The target was a C2H2-type domain-containing protein.

Target sequence: MPEMSEWEKYKADPDGYSKSLADSRLGENNRPARPWDLINPHTEYVTKEEAAIRLDICKSCPELIQGLLQCKQCGCFMKAKTMIKHAECPLHKW

Starting minibinder: SPREFDRLLRRLRRRASPKTRGAAERIADVFRSIYDGIANYDVSNRRREQPLRVAQEIVDALLVRGYHELREAAAELLAMMRREFPPRQ

In silico complex, binder last:
């Protein structure tokens, strides 16, 4: 069966999709954080201070493309990913 | 310009309601990081596109959520950044 994209799942039921992510063990699956996760009331976020600590770790990592803040391992924009509580560094540095 | 970006970012923050205040602050922080990353590095249009797509995804998600005032402000920021950092041809 064809898979719906994560974006199509979000559009179909923004609250239900985001709530399942906030309540689920998706951090264990290392699902990539997406930009829409930042505007969802059901998503759990770390503190601003904790996000800054995570991002500083990324800025010292050789896998980060500095000007873009993009990690070569997961391809994510790390400024956004580091704000999300259940997100994990693919190299487990945070 | 940095001045225009700062003005539009403040405008985005002012459009937050109590319901959307957290989202507005997270969005503002992301837009700041995108702008500073592109403005401070001499990168090709290919490297610019991924950060601008993040901004576009945020605008689209605000539309889906019905956060129309935040969406308008975010769309203005994105439009300004696209004018300042145009794609290759």
């Amino acid at each position: 069966m064809p898979e719906m994209s994560e974006w199509e799942k979000y559009k179909a039921d923004p609250d239900g999709y985001s709530k399942s992510l906030a309540d689920s063990r998706l951090g264990e699956n290392n699902r990539p954080a997406r930009p829409w996760d930042l505007i969802n009331p059901h998503t759990e976020y770390v503190t601003k201070e904790e996000a800054a600590i995570r991002l500083d770790i990324c800025k010292s990592c050789p896998e980060l493309i500095q000007g873009l803040l993009q990690c070569k391992q997961c391809g994510c924009f790390m400024k956004a990913k580091t704000m999300i509580k259940h997100a994990e560094c693919p190299l487990h540095k945070w | 310009s940095p001045r225009e970006f700062d003005r539009l970012l403040r405008r985005l923050r002012r459009r937050a309601s109590p319901k959307t205040r957290g989202a507005a602050e997270r969005i503002a922080d992301v837009f700041r990081s995108i702008y500073d990353g592109i403005a401070n590095y001499d990168v090709s249009n290919r490297r610019r596109e991924q950060p601008l797509r993040v901004a576009q995804e945020i605008v689209d998600a605000l539309l889906v959520r019905g956060y129309h005032e935040l969406r308008e402000a975010a769309a203005e920021l994105l439009a300004m950044m696209r004018r300042e950092f145009p794609p290759r041809q």

All structures and effects described here were predicted by computation at the binding interface, not measured.

## Variant 1: P51A

The binder's Pro51, in helix 3, touched the target's Leu68. Introduced into this binder, P51A was a predicted improvement and became the current lead. Ala51 kept that contact and added the target's Phe77, although the binder's Glu57 lost a salt bridge to the target's Arg34. Alanine probably suited both the helix and these hydrophobic neighbors.

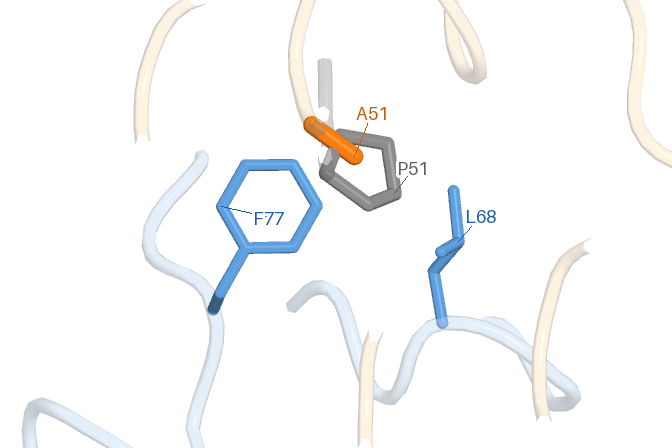
P51A beside the target's Leu68 and Phe77, with the old side chain gray, the new one orange and target residues blue. The close-ups each come from a single predicted structure, whose polar contacts are dashed; the discussion ignores those that don't recur across predictions.

## Variant 2: S33P

The binder's Ser33, in helix 2, rested against the target's Lys79. For the S33P variant, predicted affinity declined sharply. Pro33 touched the target's Lys79 and Leu69, but the binder's Ala51 and Ile58 lost hydrophobic contacts. Proline cannot donate a backbone hydrogen bond and may have distorted the helix.

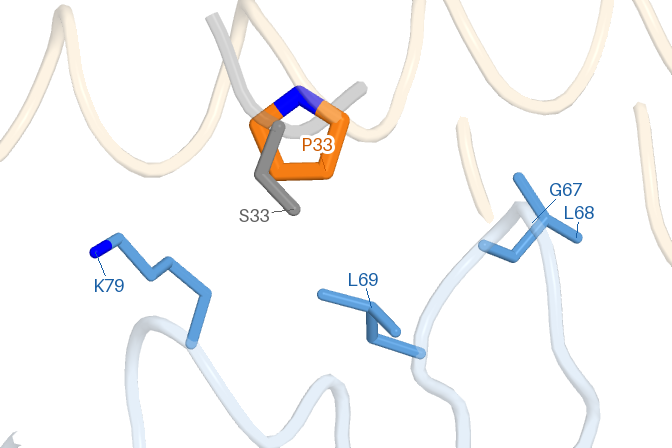
S33P with the target's Gly67, Leu68, Leu69 and Lys79.

## Variant 3: I27V

Ile27, in the binder's helix 2, lay against the target's Ile39. Between the current lead and I27V, neither was clearly the better predicted binder, so the lead stayed. The shorter valine only grazed Ile39, suggesting that close contact here mattered little.

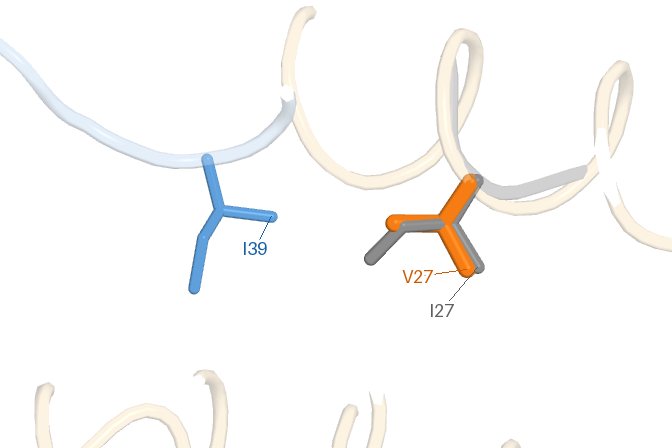
I27V with the target's Ile39.

## Variant 4: R26Q

The binder's Arg26, in helix 2, hydrogen-bonded to the target's Tyr45 and Leu38 backbone, and also touched its Met83. R26Q was a large setback for predicted binding. Gln26 touched the target's Leu38, Tyr45 and Ala80 but made neither hydrogen bond. It probably lacked the reach and geometry of arginine's guanidinium group.

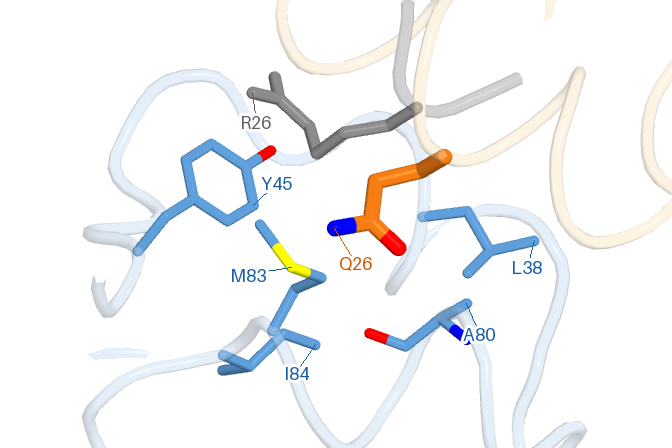
R26Q with the target's Leu38, Tyr45, Ala80, Met83 and Ile84.

## Variant 5: R26F

R26F replaced the same hydrogen-bonding arginine with an aromatic ring. Predicted affinity fell steeply. Phe26 met the target's Leu38, Ile39, Ala80 and Ile84, but its side chain could not hydrogen-bond. Hydrophobic contact apparently did not compensate.

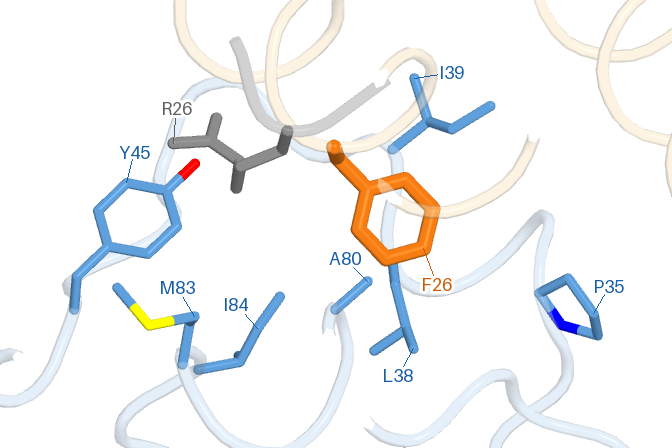
R26F with nearby target residues, including Leu38, Ile39, Ala80 and Ile84.

## Variant 6: R65P

Arg65, in the binder's helix 3, formed a salt bridge with the target's Asp15 and touched its Tyr10, Pro14, Ile39 and Pro41. Of the current lead and R65P, the lead was the better predicted binder. Pro65 kept no lasting target contact. Losing the charge pair and the long side chain likely hurt, as might placing proline in a helix.

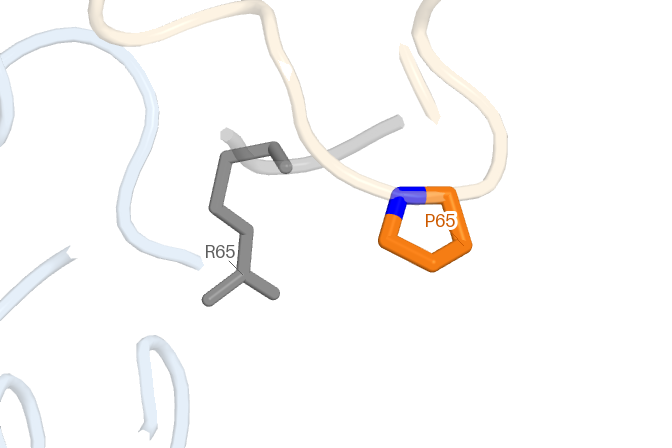
R65P, with the old binder overlaid on the new pose and no target residue near enough to draw.

## Variant 7: R26K

R26K kept a positive charge where the binder's arginine had bonded to the target's Leu38 and Tyr45. The swap was a major predicted setback. The modelled complex was too uncertain for its contacts to be read, but the result suggested that charge alone could not replace arginine.

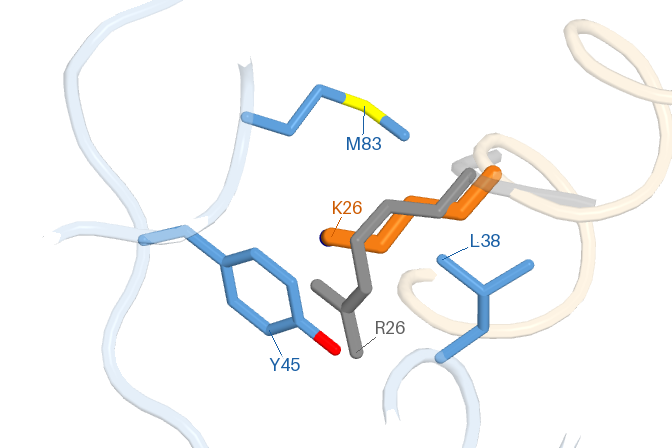
R26K with the target's Leu38, Tyr45 and Met83.

## Variant 8: D60Y

Asp60, in the binder's helix 3, touched the target's Trp7. With D60Y, predicted affinity held steady, and the swap was not kept. Tyr60 also touched Trp7, while the binder's Val64 lost the target's Tyr10. An aromatic partner for the tryptophan seemed to offer no net gain.

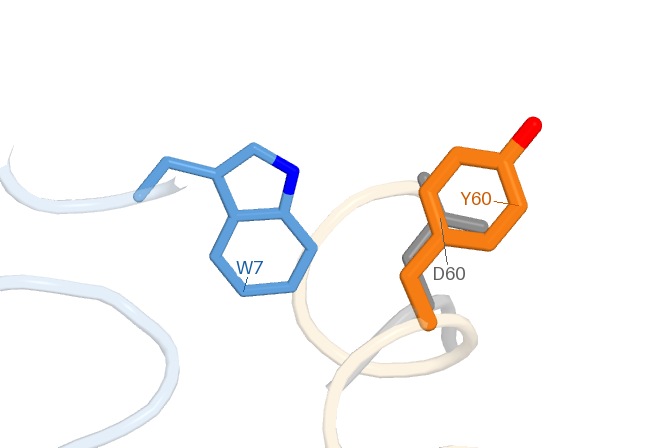
D60Y with the target's Trp7.

## Variant 9: V64I

The binder's Val64, in helix 3, sat against the target's Trp7, Tyr10, Lys11 and Pro14. Neither V64I nor the current lead was clearly favored in the prediction, so the lead remained. Ile64 kept those contacts except Tyr10, suggesting that either branched hydrophobic side chain would serve.

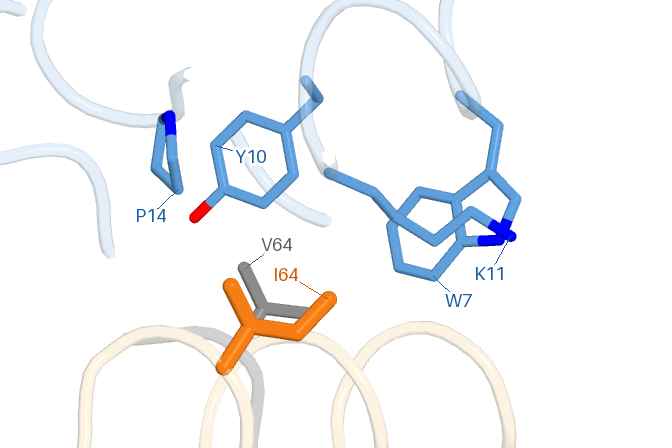
V64I with the target's Trp7, Tyr10, Lys11 and Pro14.

## Variant 10: L62I

Leu62, in the binder's helix 3, contacted the target's Ile39. L62I was a neutral change for predicted binding and was left behind. Ile62 only brushed Ile39, so a snug fit from this position appeared dispensable.

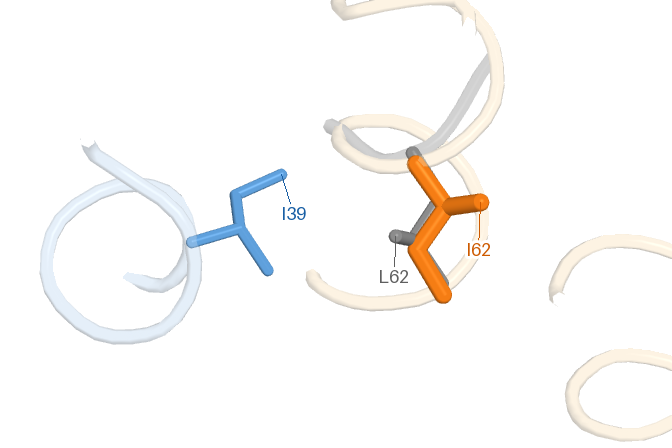
L62I with the target's Ile39.

## Variant 11: A55L

Ala55, in the binder's helix 3, had no consistent target contact. For A55L, predicted affinity improved, and this variant became the current lead, with P51A retained. Leu55 had no consistent target contact either, and the binder's Val30 and Ile58 lost the target's Leu38 and Pro35, respectively. The contacts did not explain the gain, though leucine may have improved packing within the binder.

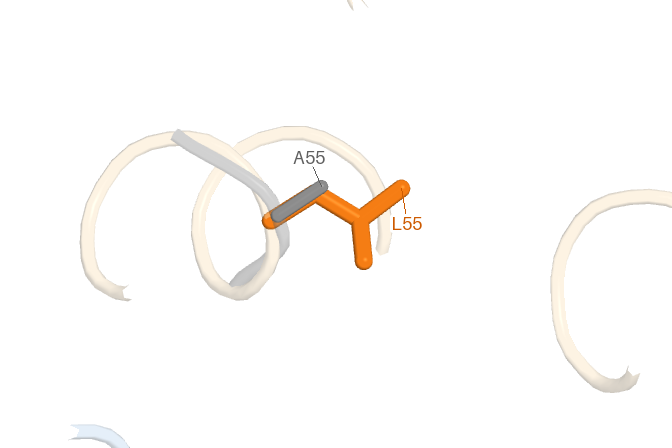
A55L, with no target residue near enough to draw.

## Variant 12: A51G

The binder's Ala51 nestled against the target's Leu68 and Phe77. Compared with A51G, the current lead was the better predicted binder. Gly51 lost Leu68 and scarcely reached Phe77. Removing the methyl group probably cost hydrophobic contact and loosened the helix.

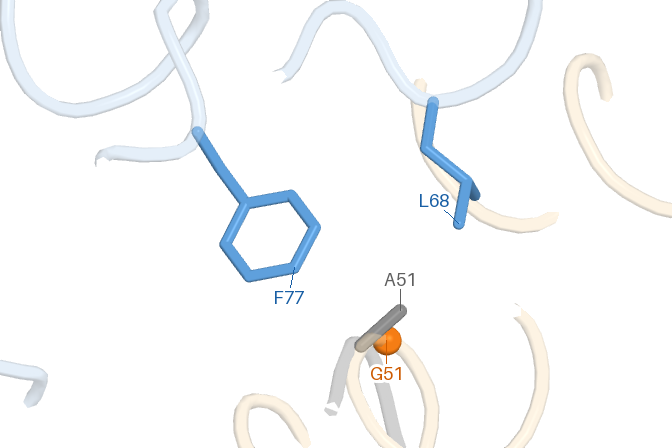
A51G with the target's Leu68 and Phe77.

## Variant 13: V43I

Val43, in a binder loop, touched the target's Leu68. V43I was predicted to be neutral and was not carried forward. Ile43 held the same contact, and its extra carbon seemed to add little.

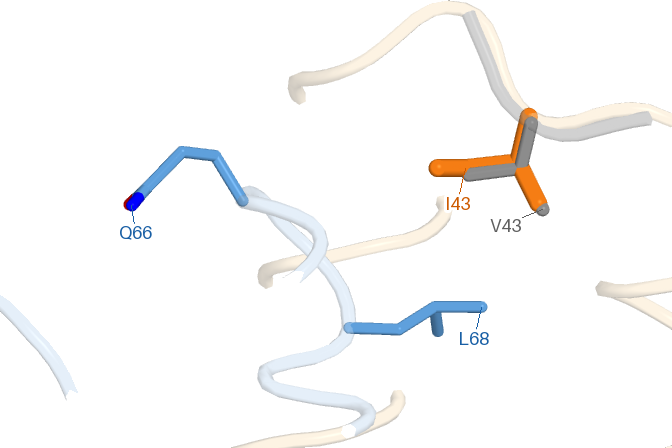
V43I with the target's Gln66 and Leu68.

## Variant 14: R26Y

R26Y put a ring bearing a hydroxyl where the binder's arginine had bonded to the target's Tyr45 and Leu38 backbone. Predicted affinity dropped heavily. Tyr26 still touched the target's Tyr45 and Met83 but formed neither hydrogen bond. As with the other swaps here, arginine's particular arrangement of donors seemed to be what was missing.

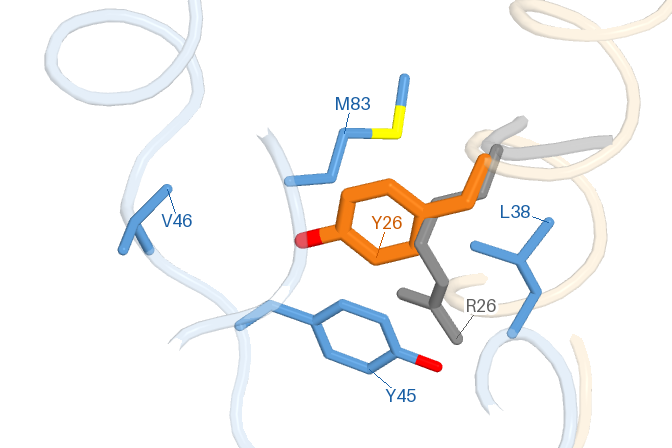
R26Y with the target's Leu38, Tyr45, Val46 and Met83.

## Variant 15: A51W

A51W placed a bulky ring where the binder's alanine met the target's Leu68 and Phe77. Of the two designs, the current lead was by far the better predicted binder. Trp51 lost those contacts and hydrogen-bonded to the target's Gly67 backbone instead. The binder's Arg26 lost its bond to the target's Tyr45, and the binder's Arg13 came near the target's like-charged Lys48. Tryptophan was probably too large and shifted the binder.

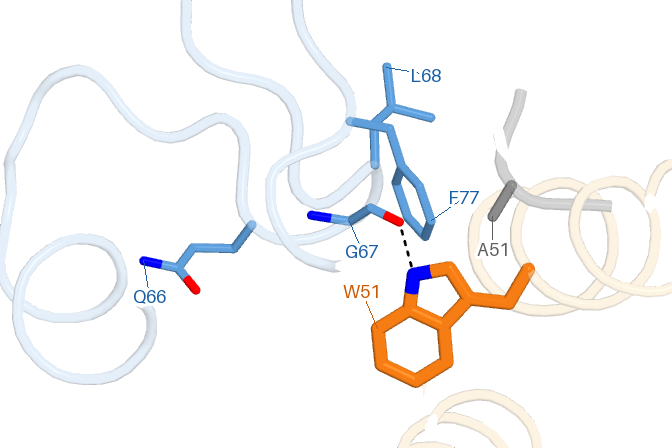
A51W with the target's Gln66, Gly67, Leu68 and Phe77.

## Variant 16: E57P

Glu57, in the binder's helix 3, leaned on the target's Pro35. E57P was a setback for predicted binding. Pro57 kept that contact, and the binder's Val30 and Ile58 regained theirs, so the contacts did not account for the decline. Proline may have strained the helix.

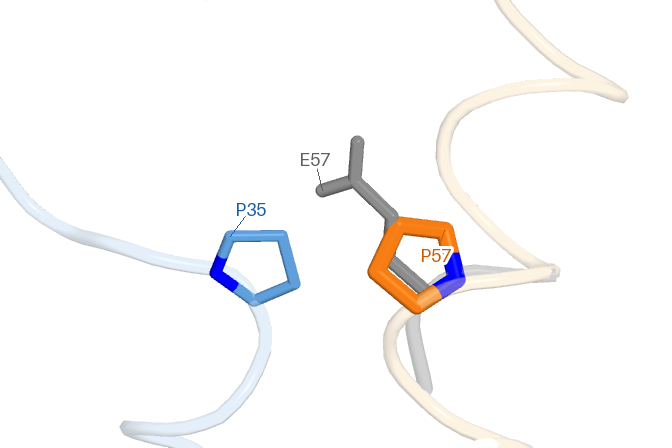
E57P with the target's Pro35.

## Variant 17: R65P

R65P was tried again, now alongside A55L, where the binder's Arg65 paired with the target's Asp15 and touched its Pro14, Ile39 and Pro41. Predicted affinity again declined. Pro65 had no stable target contact, and the binder's Ala61 lost the target's Trp7. The likely costs were the same as before.

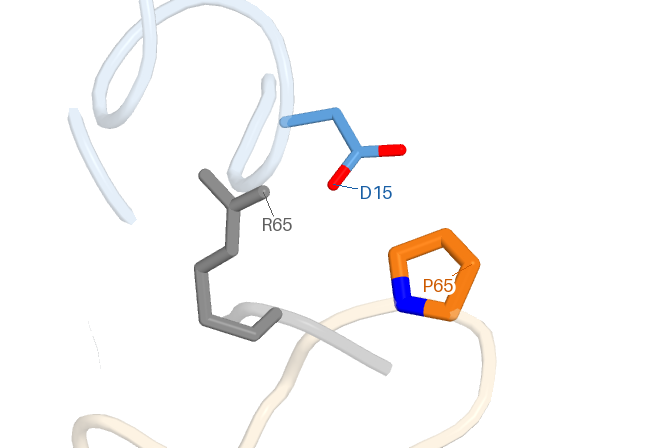
R65P near the target's Asp15, with the old binder overlaid on the new pose.

## What this target wants

The best design was P51A/A55L. It was predicted to bind far better than the starting minibinder, with a confidently modelled interface.

Final sequence: SPREFDRLLRRLRRRASPKTRGAAERIADVFRSIYDGIANYDVSNRRREQALRVLQEIVDALLVRGYHELREAAAELLAMMRREFPPRQ

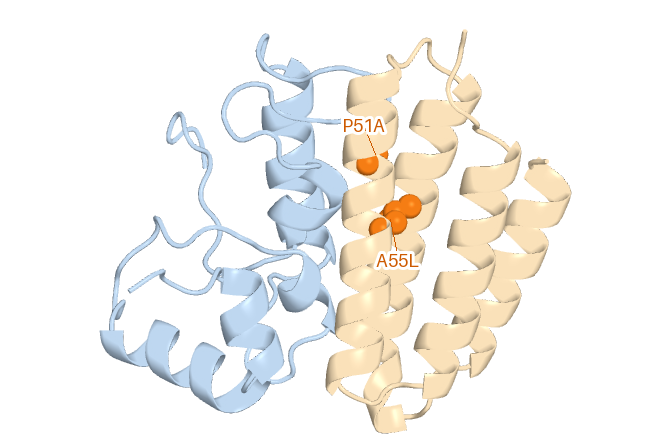
The final complex, with the target pale blue, the binder pale orange and side chains that differ from the start as orange spheres.

The predictions favored arginine at binder position 26, hydrogen-bonded to the target's Tyr45 and Leu38 backbone. Glutamine, lysine, phenylalanine and tyrosine all fared far worse. They also favored the binder's Arg65, paired with the target's Asp15, although only proline was tried against it.

At binder position 51, facing the target's Leu68 and Phe77, they favored a small hydrophobic side chain: alanine outperformed proline, glycine and tryptophan. Leucine was preferred to alanine at binder position 55, perhaps for reasons internal to the binder.

The binder's contacts with the target's Ile39 (from positions 27 and 62), Leu68 (from 43) and the Trp7 region (from 64) tolerated similar hydrophobic side chains without predicted gain, and position 60 accepted aspartate or tyrosine. The changes to avoid, by these predictions, were replacing Arg26, removing or greatly enlarging the side chain at 51, and putting proline into the binder's helices at 33, 57 or 65.